The target is the SET domain of the mouse histone-lysine N-methyltransferase SMYD3.

Target sequence: LKVEKFTTANRGNGLRAVAPLRPGELLFRSDPLAYTVCKGSRGVVCDRCLLGKEKLMRCSQCRIAKYCSAKCQKKAWPDHRRECSCLKSCKPRYPPDSVRLLGRVIVKLMDEKPSESEKLYSFYDLESNISKLTEDKKEGLRQLAMTFQHFMREEIQDASQLPPSFDLFEAFAKVICNSFTICNAEMQEVGVGLYPSMSLLNHSCDPNCSIVFNGPHLLLRAVREIEAGEELTICYL

Starting minibinder sequence: MKRIEELIEQIRKVAKYYERMLEYYEKFAKDSDDETKKVFEQVLKKYLRKLKKLIKELLQELQ

This is the structural model for those sequences.
Amino acid sequence: LKVEKFTTANRGNGLRAVAPLRPGELLFRSDPLAYTVCKGSRGVVCDRCLLGKEKLMRCSQCRIAKYCSAKCQKKAWPDHRRECSCLKSCKPRYPPDSVRLLGRVIVKLMDEKPSESEKLYSFYDLESNISKLTEDKKEGLRQLAMTFQHFMREEIQDASQLPPSFDLFEAFAKVICNSFTICNAEMQEVGVGLYPSMSLLNHSCDPNCSIVFNGPHLLLRAVREIEAGEELTICYL
Amino acid sequence: MKRIEELIEQIRKVAKYYERMLEYYEKFAKDSDDETKKVFEQVLKKYLRKLKKLIKELLQELQ
Repeated sequence: LKVEKFTTANRGNGLRAVAPLRPGELLFRSDPLAYTVCKGSRGVVCDRCLLGKEKLMRCSQCRIAKYCSAKCQKKAWPDHRRECSCLKSCKPRYPPDSVRLLGRVIVKLMDEKPSESEKLYSFYDLESNISKLTEDKKEGLRQLAMTFQHFMREEIQDASQLPPSFDLFEAFAKVICNSFTICNAEMQEVGVGLYPSMSLLNHSCDPNCSIVFNGPHLLLRAVREIEAGEELTICYL
Repeated sequence: MKRIEELIEQIRKVAKYYERMLEYYEKFAKDSDDETKKVFEQVLKKYLRKLKKLIKELLQELQ
């Protein structure tokens, strides 16, 4: 492993190089904990692989989720099955991307299988930054939580159907604070996802790393020489 | 006025980073393997798109 988590008292958590790194070098790769197509690309790209195709097949049950192939549809079913009826019942409305994303996160967390996306940092560990939020932003999170409860009401009726001690307000704060925009090769936005281990990356306006996506698969690469022990940064802009 | 100053500062920072990456591309990535070359080309595209967006926002504020 070429990277490691580190913590300082005054800056919190980060990711640093274990050894010297060269420009272009692959440092880390991760599938998302959960992801979804973004609203602007819905119906334009495959819900699973996020690649564009002229003709997409649709889920026969909800008619919302669309796929480039039967293979992608079949492989997406574990992620889609619990939202499928909720999407159908929500028509003609469609949930905000963060609401759909959190539903997929909850399904993954209830599955209780380890995720490689959490190898260095888990969803539980993610910063929520609630104490730093304006009241307007806090009200937005409350509205998202209410929207989520309505959207998922057929699948989640009480706390026993959520992870232990799960707080929707805090969960949405984590989602908003730590979501990654998934871009295609043309740097167009196609999705949104959570990559908890990659949330350790702090911002710099002069970063030494960059994130590149291959569909929903995240690749972290060095964009200059990096010394052992040096903090790894990306540009959040 | 404050928003315009913020946009100008953001544009300066993004342009500086784009220029640095272009230098690295010309010196290093241009002669590298295809995968490495594509990584730097994607980084250049990313910051050029960000720069174009910031310039558009600045022009809107100046109207």

All structures and binding outcomes described here are computed rather than measured, and they may be mistaken.

The first trial makes F40E and K45R in the binder's second helix, and with these in place the target is predicted to be engaged less well than by the starting design. F40E exchanges an aromatic ring for a negative charge, whereas K45R keeps a positive one. Neither design has a reliably modelled position on the target, so contacts cannot explain the decline. The starting design remains the running best.

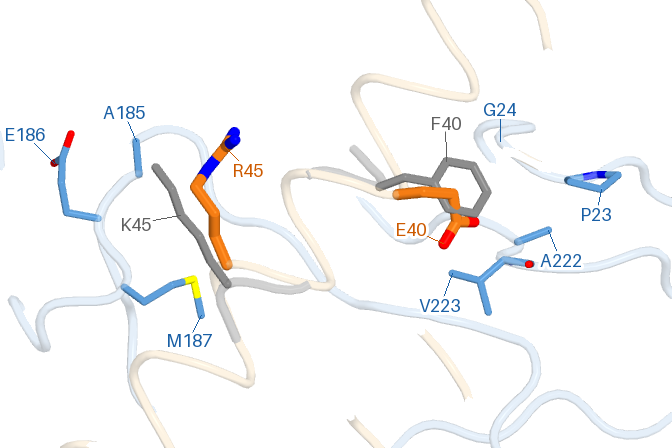
Binder edits F40E and K45R near target P23, G24, E186, M187 and V223, with old side chains in gray, new ones in orange and target residues in blue. Only one of the repeated predictions is pictured each time, with dashes for its possible hydrogen bonds; the text follows the consensus of the predictions, so the two can differ.

If the binder takes on K13L in the first helix and K50N in the second, its engagement with the target will likely be unchanged. Each edit removes a positive charge, but the placement of the binder stays uncertain, and neither is kept.

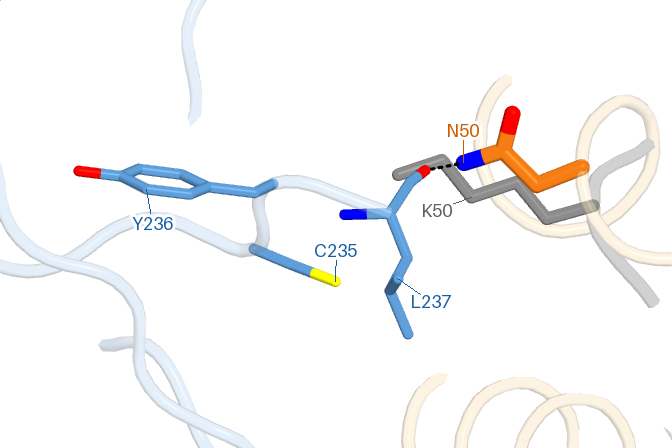
Binder edit K50N with target C235, Y236 and L237.

For R20L and F28Y, both in the first helix, predicted binding stays put. One makes a charged position hydrophobic and the other adds a hydroxyl to a ring. There is still no dependable interface in which to interpret them, and the running best is unchanged.

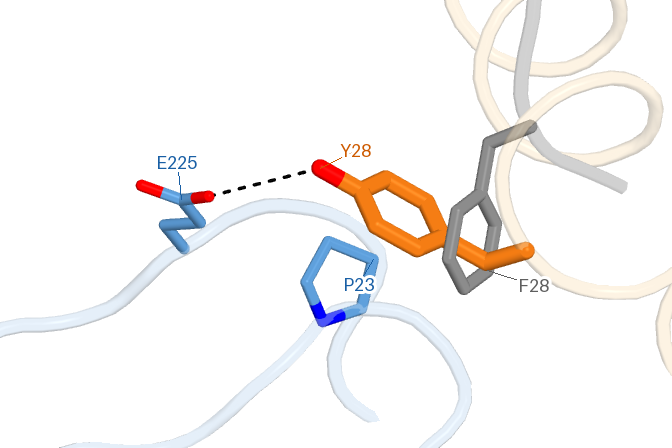
Binder edit F28Y with target P23 and E225.

When R49D is introduced into the second helix, predicted binding declines. The edit reverses a charge, but with both complexes poorly defined the loss cannot be traced to a particular contact. The binder keeps R49.

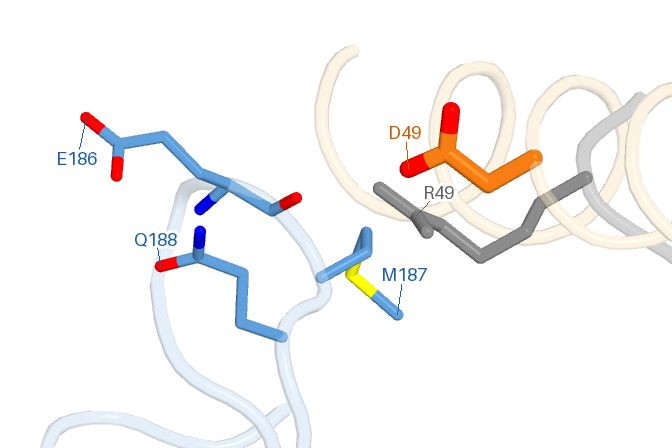
Binder edit R49D with target E186, M187 and Q188.

After Y24R in the first helix and V43I in the second, computed binding improves. The binder now settles into a credible position. Its R24 forms a salt bridge with target D206, hydrogen-bonds to the backbone of target P207, and lies against target R224 despite their shared positive charge. Binder I43 rests on S210 in a target strand. Arginine plausibly suits this site because its long side chain can serve an acid and a backbone carbonyl together, while isoleucine offers a little more bulk than valine. The trial does not separate their contributions, and both are carried forward.

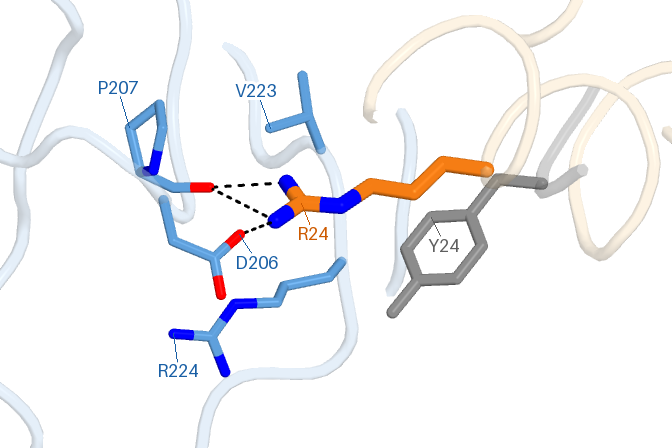
Binder edit Y24R with target D206, P207, V223 and R224.

The prediction for K38Q and K56R, in the second helix, is that they probably make no real difference to affinity. Neither position holds a lasting contact with the target before or after. Contacts elsewhere rearrange, with binder Y47 moving from target L237 to C235, but to no evident benefit, and the edits are dropped.

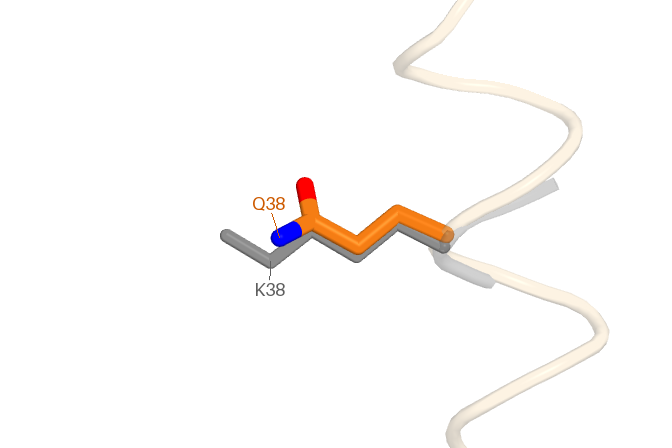
Binder edit K38Q, with no target residue near enough to draw.

With Q42I in the second helix, the target is expected to be engaged about as well as by the running best. Binder Q42 lies against target M187, whereas I42 meets target V212, and binder K45 loses its contacts with target E186 and M187. The hydrophobic side chain seems to relocate packing without improving it, and Q42 stays.

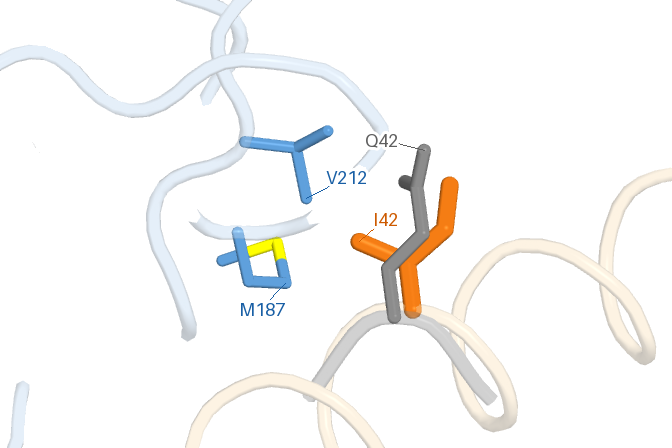
Binder edit Q42I with target M187 and V212.

If the first helix takes on Y17M, engagement is predicted to be preserved. Binder Y17 sits against target P207 and C235, and methionine keeps both partners while also reaching target C205. A flexible nonpolar chain can apparently stand in for the ring on this proline and cysteine surface. It brings no clear advantage, and Y17 is retained.

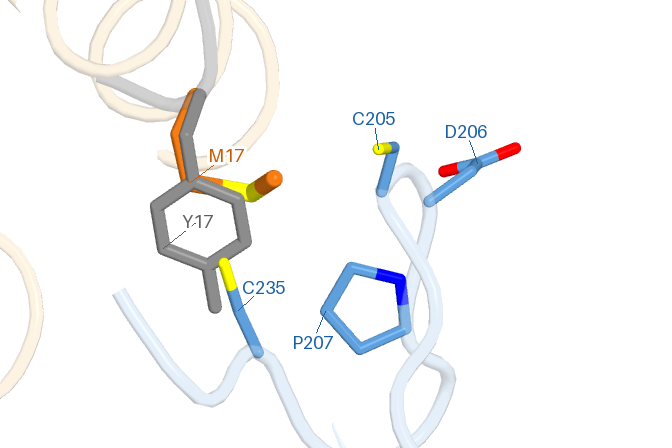
Binder edit Y17M with target C205, D206, P207 and C235.

For R3E in the first helix and D31N in the binder's loop, modelled binding stays level. Neither site engages the target consistently in either form, which may be why these changes of charge matter so little. Neither edit is adopted.

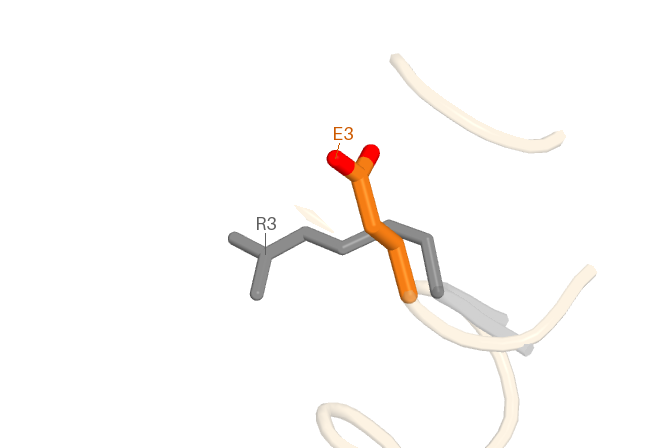
Binder edit R3E, with no target residue within drawing distance.

When R24E and I43R are introduced into the running best, predicted binding declines sharply. The binder can no longer be placed with confidence. A glutamate at position 24 cannot reproduce arginine's salt bridge to target D206 or its hydrogen bond to the target P207 backbone, and would probably repel the aspartate. At position 43, a long charged chain replaces the compact isoleucine that touched target S210. Either edit could account for much of the loss, and both are discarded.

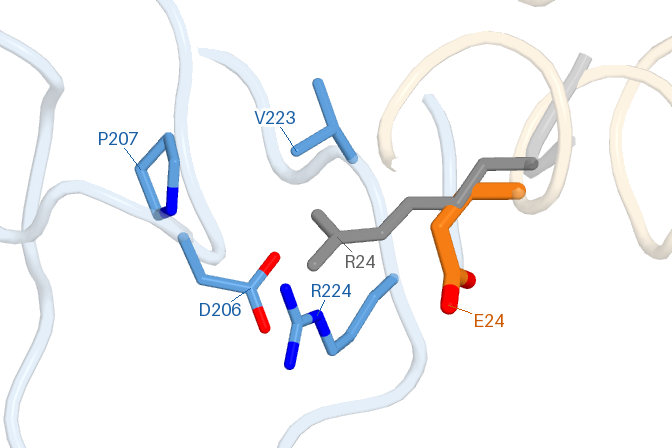
Binder edit R24E with target D206, P207, V223 and R224.

Computed binding after T36R, early in the second helix, remains comparable. Binder T36 touches target G24, whereas R36 lies along target P23 and hydrogen-bonds to its backbone. Other backbone bonds appear, but binder E35 loses its salt bridge with target R221. The gains and losses may cancel, and T36 is kept.

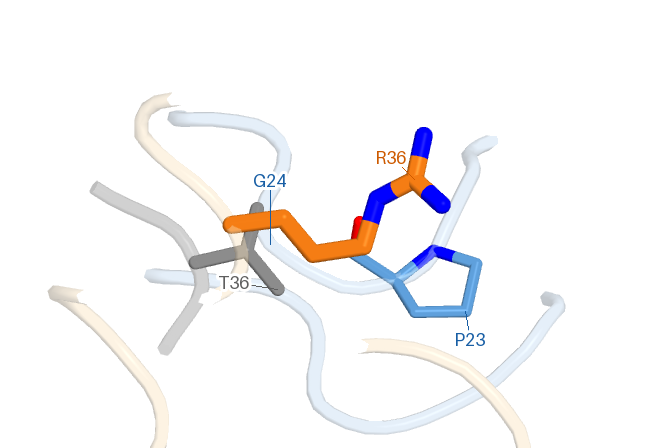
Binder edit T36R with target P23 and G24.

The combination of R24Y, I43V and R49F reads as a probable loss in predicted affinity. The binder shifts on the target. Its Y24 lies against target V223 and R224 but lacks arginine's polar links to target D206 and P207, and its V43 meets target V212 in place of S210. Binder R49 had contacted target M187 and Q188, with a hydrogen bond to the backbone of the former, while F49 finds no regular partner. The result agrees with the earlier gain from R24 and I43, although R49F prevents a clean comparison. The running best stands.

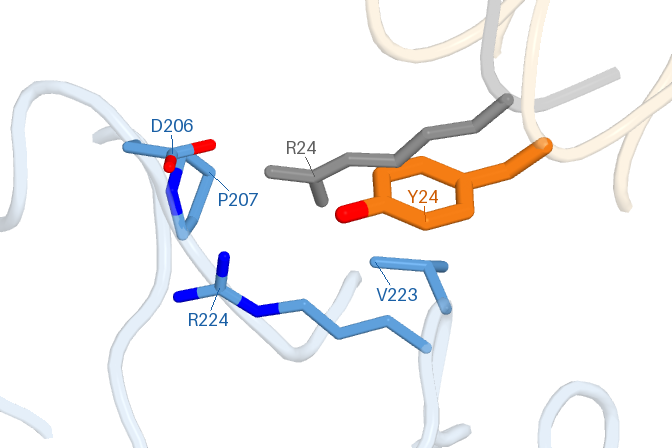
Binder edit R24Y with target D206, P207, V223 and R224.

With R20L alone in the first helix, the target is predicted to be engaged better than by the running best. Binder R20 hydrogen-bonds to the backbone of target C205 and touches target D206, and leucine keeps only the latter contact. Binder F28 also gains a contact with target R224. These changes do not clearly explain the improvement, though leucine may steady the helix or leave the target's aspartate more fully to binder R24. The same edit brought no gain when paired with F28Y in the starting design, so its value seems to depend on context. L20 is carried forward.

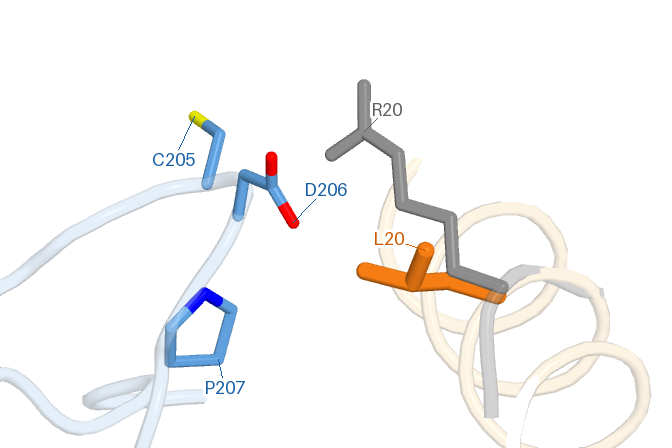
Binder edit R20L with target C205, D206 and P207.

If the binder takes on Y17L and K46Y, one in each helix, its modelled engagement is impaired. Binder L17 keeps target C235 but exchanges target P207 for L237, and binder Y46 adds target C183 to the lysine's contact with target M187. Elsewhere, binder T36, F40 and K45 lose touch with target G24, P23 and M187, respectively. The new side chains may fit locally at the expense of how the second helix sits, but neither can be singled out. Both are dropped.

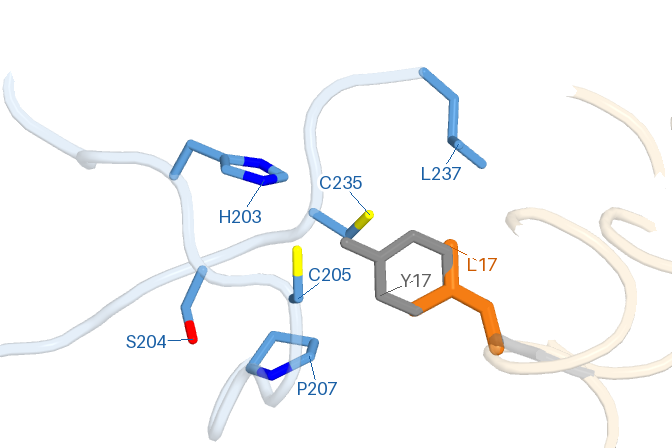
Binder edit Y17L with target C205, P207, C235 and L237 among the residues drawn.

For Y18F and F28Y in the first helix, together with K46R in the second, predicted binding goes up. Binder position 18 has no persistent target contact with either ring. Binder Y28 keeps the phenylalanine's contacts with target P23 and R224 and extends to target E225, a polar neighbor that may suit the hydroxyl. Where binder K46 touched only target M187, R46 also spans target A185 and V212 and hydrogen-bonds to the backbone of target F213, as arginine's reach and broad polar tip allow. Binder Y17 gains a hydrogen bond to target S210, while binder L20 loses its contact with target D206. The contact gains are most conspicuous at position 46, but the credit belongs to the set, and all three edits enter the running best.

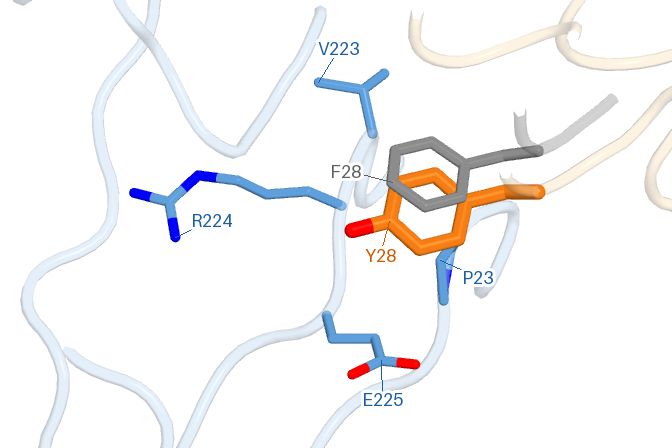
Binder edit F28Y with target P23, V223, R224 and E225.

When L48A and R49I are introduced into the second helix, predicted binding improves slightly. Position 48 has no stable target partner before or after. Binder I49 still lies against target E186 but gives up arginine's salt bridge to it and a hydrogen bond to the target A185 backbone. Binder K53 now bonds to the backbone of target E186, which may compensate, although the contacts leave the small net gain unexplained. Both edits are kept.

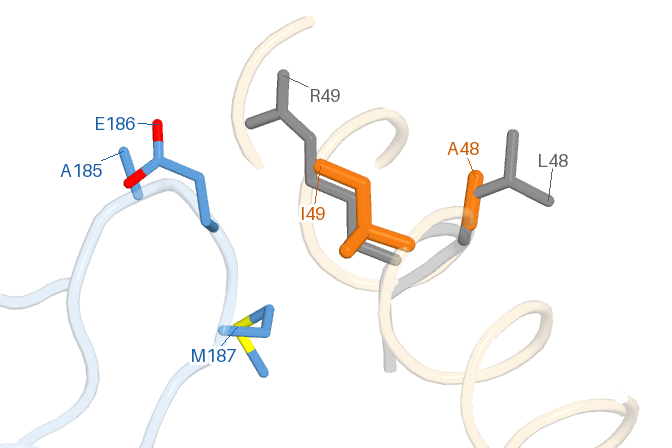
Binder edits R49I and L48A with target A185, E186 and M187.

After K56R and L59I, near the end of the second helix, expected binding remains comparable. Both are conservative exchanges at positions that do not hold the target. A salt bridge returns between binder E35 and target R221 without evident benefit, and the edits are set aside.

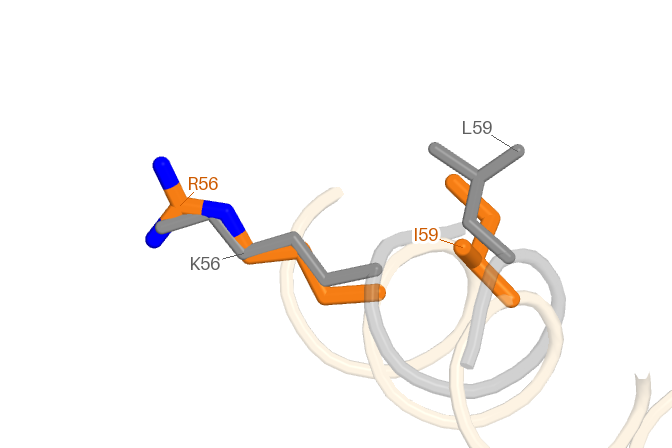
Binder edits K56R and L59I, with no target residue close enough to appear.

For Y47Q and I49L in the second helix, the prediction points to a large loss in affinity. Binder Y47 lies against target M187 and L237, whereas Q47 has no sustained contact. Binder L49 keeps target E186 and adds target M187. Farther away, binder Y17 loses its hold on target S210 and L237, and binder R46 leaves target A185. Removing a broad ring from two hydrophobic partners is the more natural explanation, but neither edit is tested alone. Both are rejected.

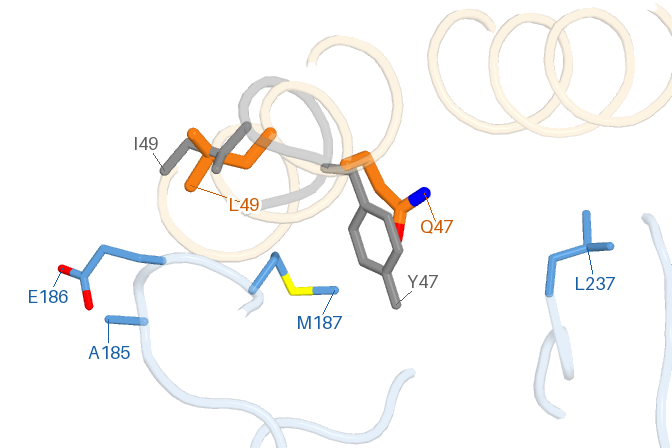
Binder edits I49L and Y47Q with target A185, E186, M187 and L237.

With A15S and K16E in the first helix and K50M in the second, the target is predicted to be engaged as well as by the running best. Positions 15 and 16 make no regular target contact. Binder M50 rests on target M187 just as K50 does, suggesting that this contact uses the lysine's hydrocarbon stem more than its charge. The edits are not retained.

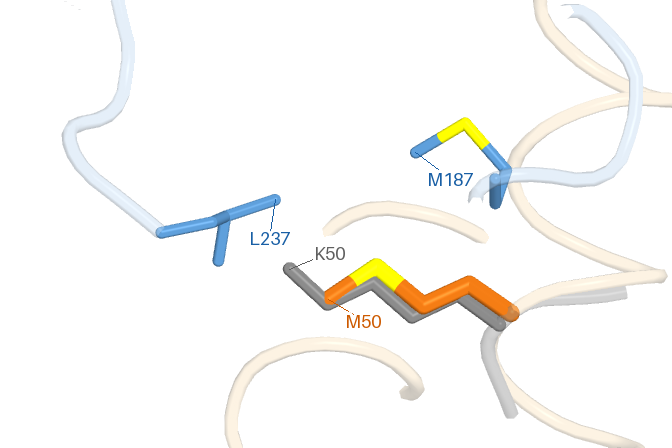
Binder edit K50M with target M187 and L237.

The best design overall therefore carries Y18F, R20L, Y24R, F28Y, V43I, K46R, L48A and R49I. It is predicted to bind far better than the starting design, with moderate confidence in its modelled interface.

Final sequence: MKRIEELIEQIRKVAKYFELMLERYEKYAKDSDDETKKVFEQILKRYAIKLKKLIKELLQELQ

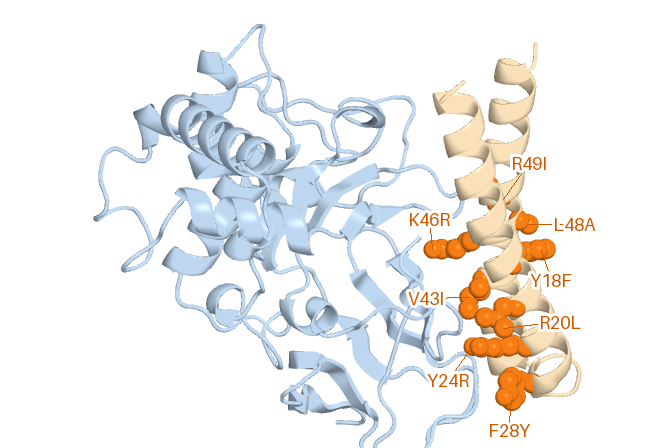
The whole final complex, with the target in pale blue, the binder in pale orange and side chains that differ from the start as orange spheres.

The predictions favor a binder whose two helices combine nonpolar packing with hydrogen bonds to the target backbone. On the first helix, they favor arginine at position 24, which pairs with target D206 and bonds to the backbones of target P207 and V223. Binder Y17 covers target P207, C235 and L237 and bonds to target S210, although methionine serves comparably in an earlier design. Binder M21 rests on target V223, and binder Y28 spans target P23, R224 and E225. Leucine is preferred to arginine at position 20 once R24 and I43 are present, the only gain isolated to a single edit.

On the second helix, the favored design sets hydrophobic V39 against target G24 and R221, and F40 against target P23 and V223. Target M187 is surrounded by binder R46, Y47 and K50, suggesting a need for a long hydrogen-bond donor at 46, a large ring at 47 and a long chain, charged or not, at 50. Binder I49 and K53 engage the same target loop around E186, where a salt bridge appears dispensable.

The predictions disfavor an acid at binder position 24 combined with arginine at 43, and glutamine at 47 combined with leucine at 49, most strongly of all. They also count against Y17L with K46Y, against reverting positions 24 and 43 alongside R49F and, in the starting design, against R49D and F40E with K45R. Edits confined to positions away from the target, such as 3, 31, 38, 56 and 59, leave predicted binding about where it was.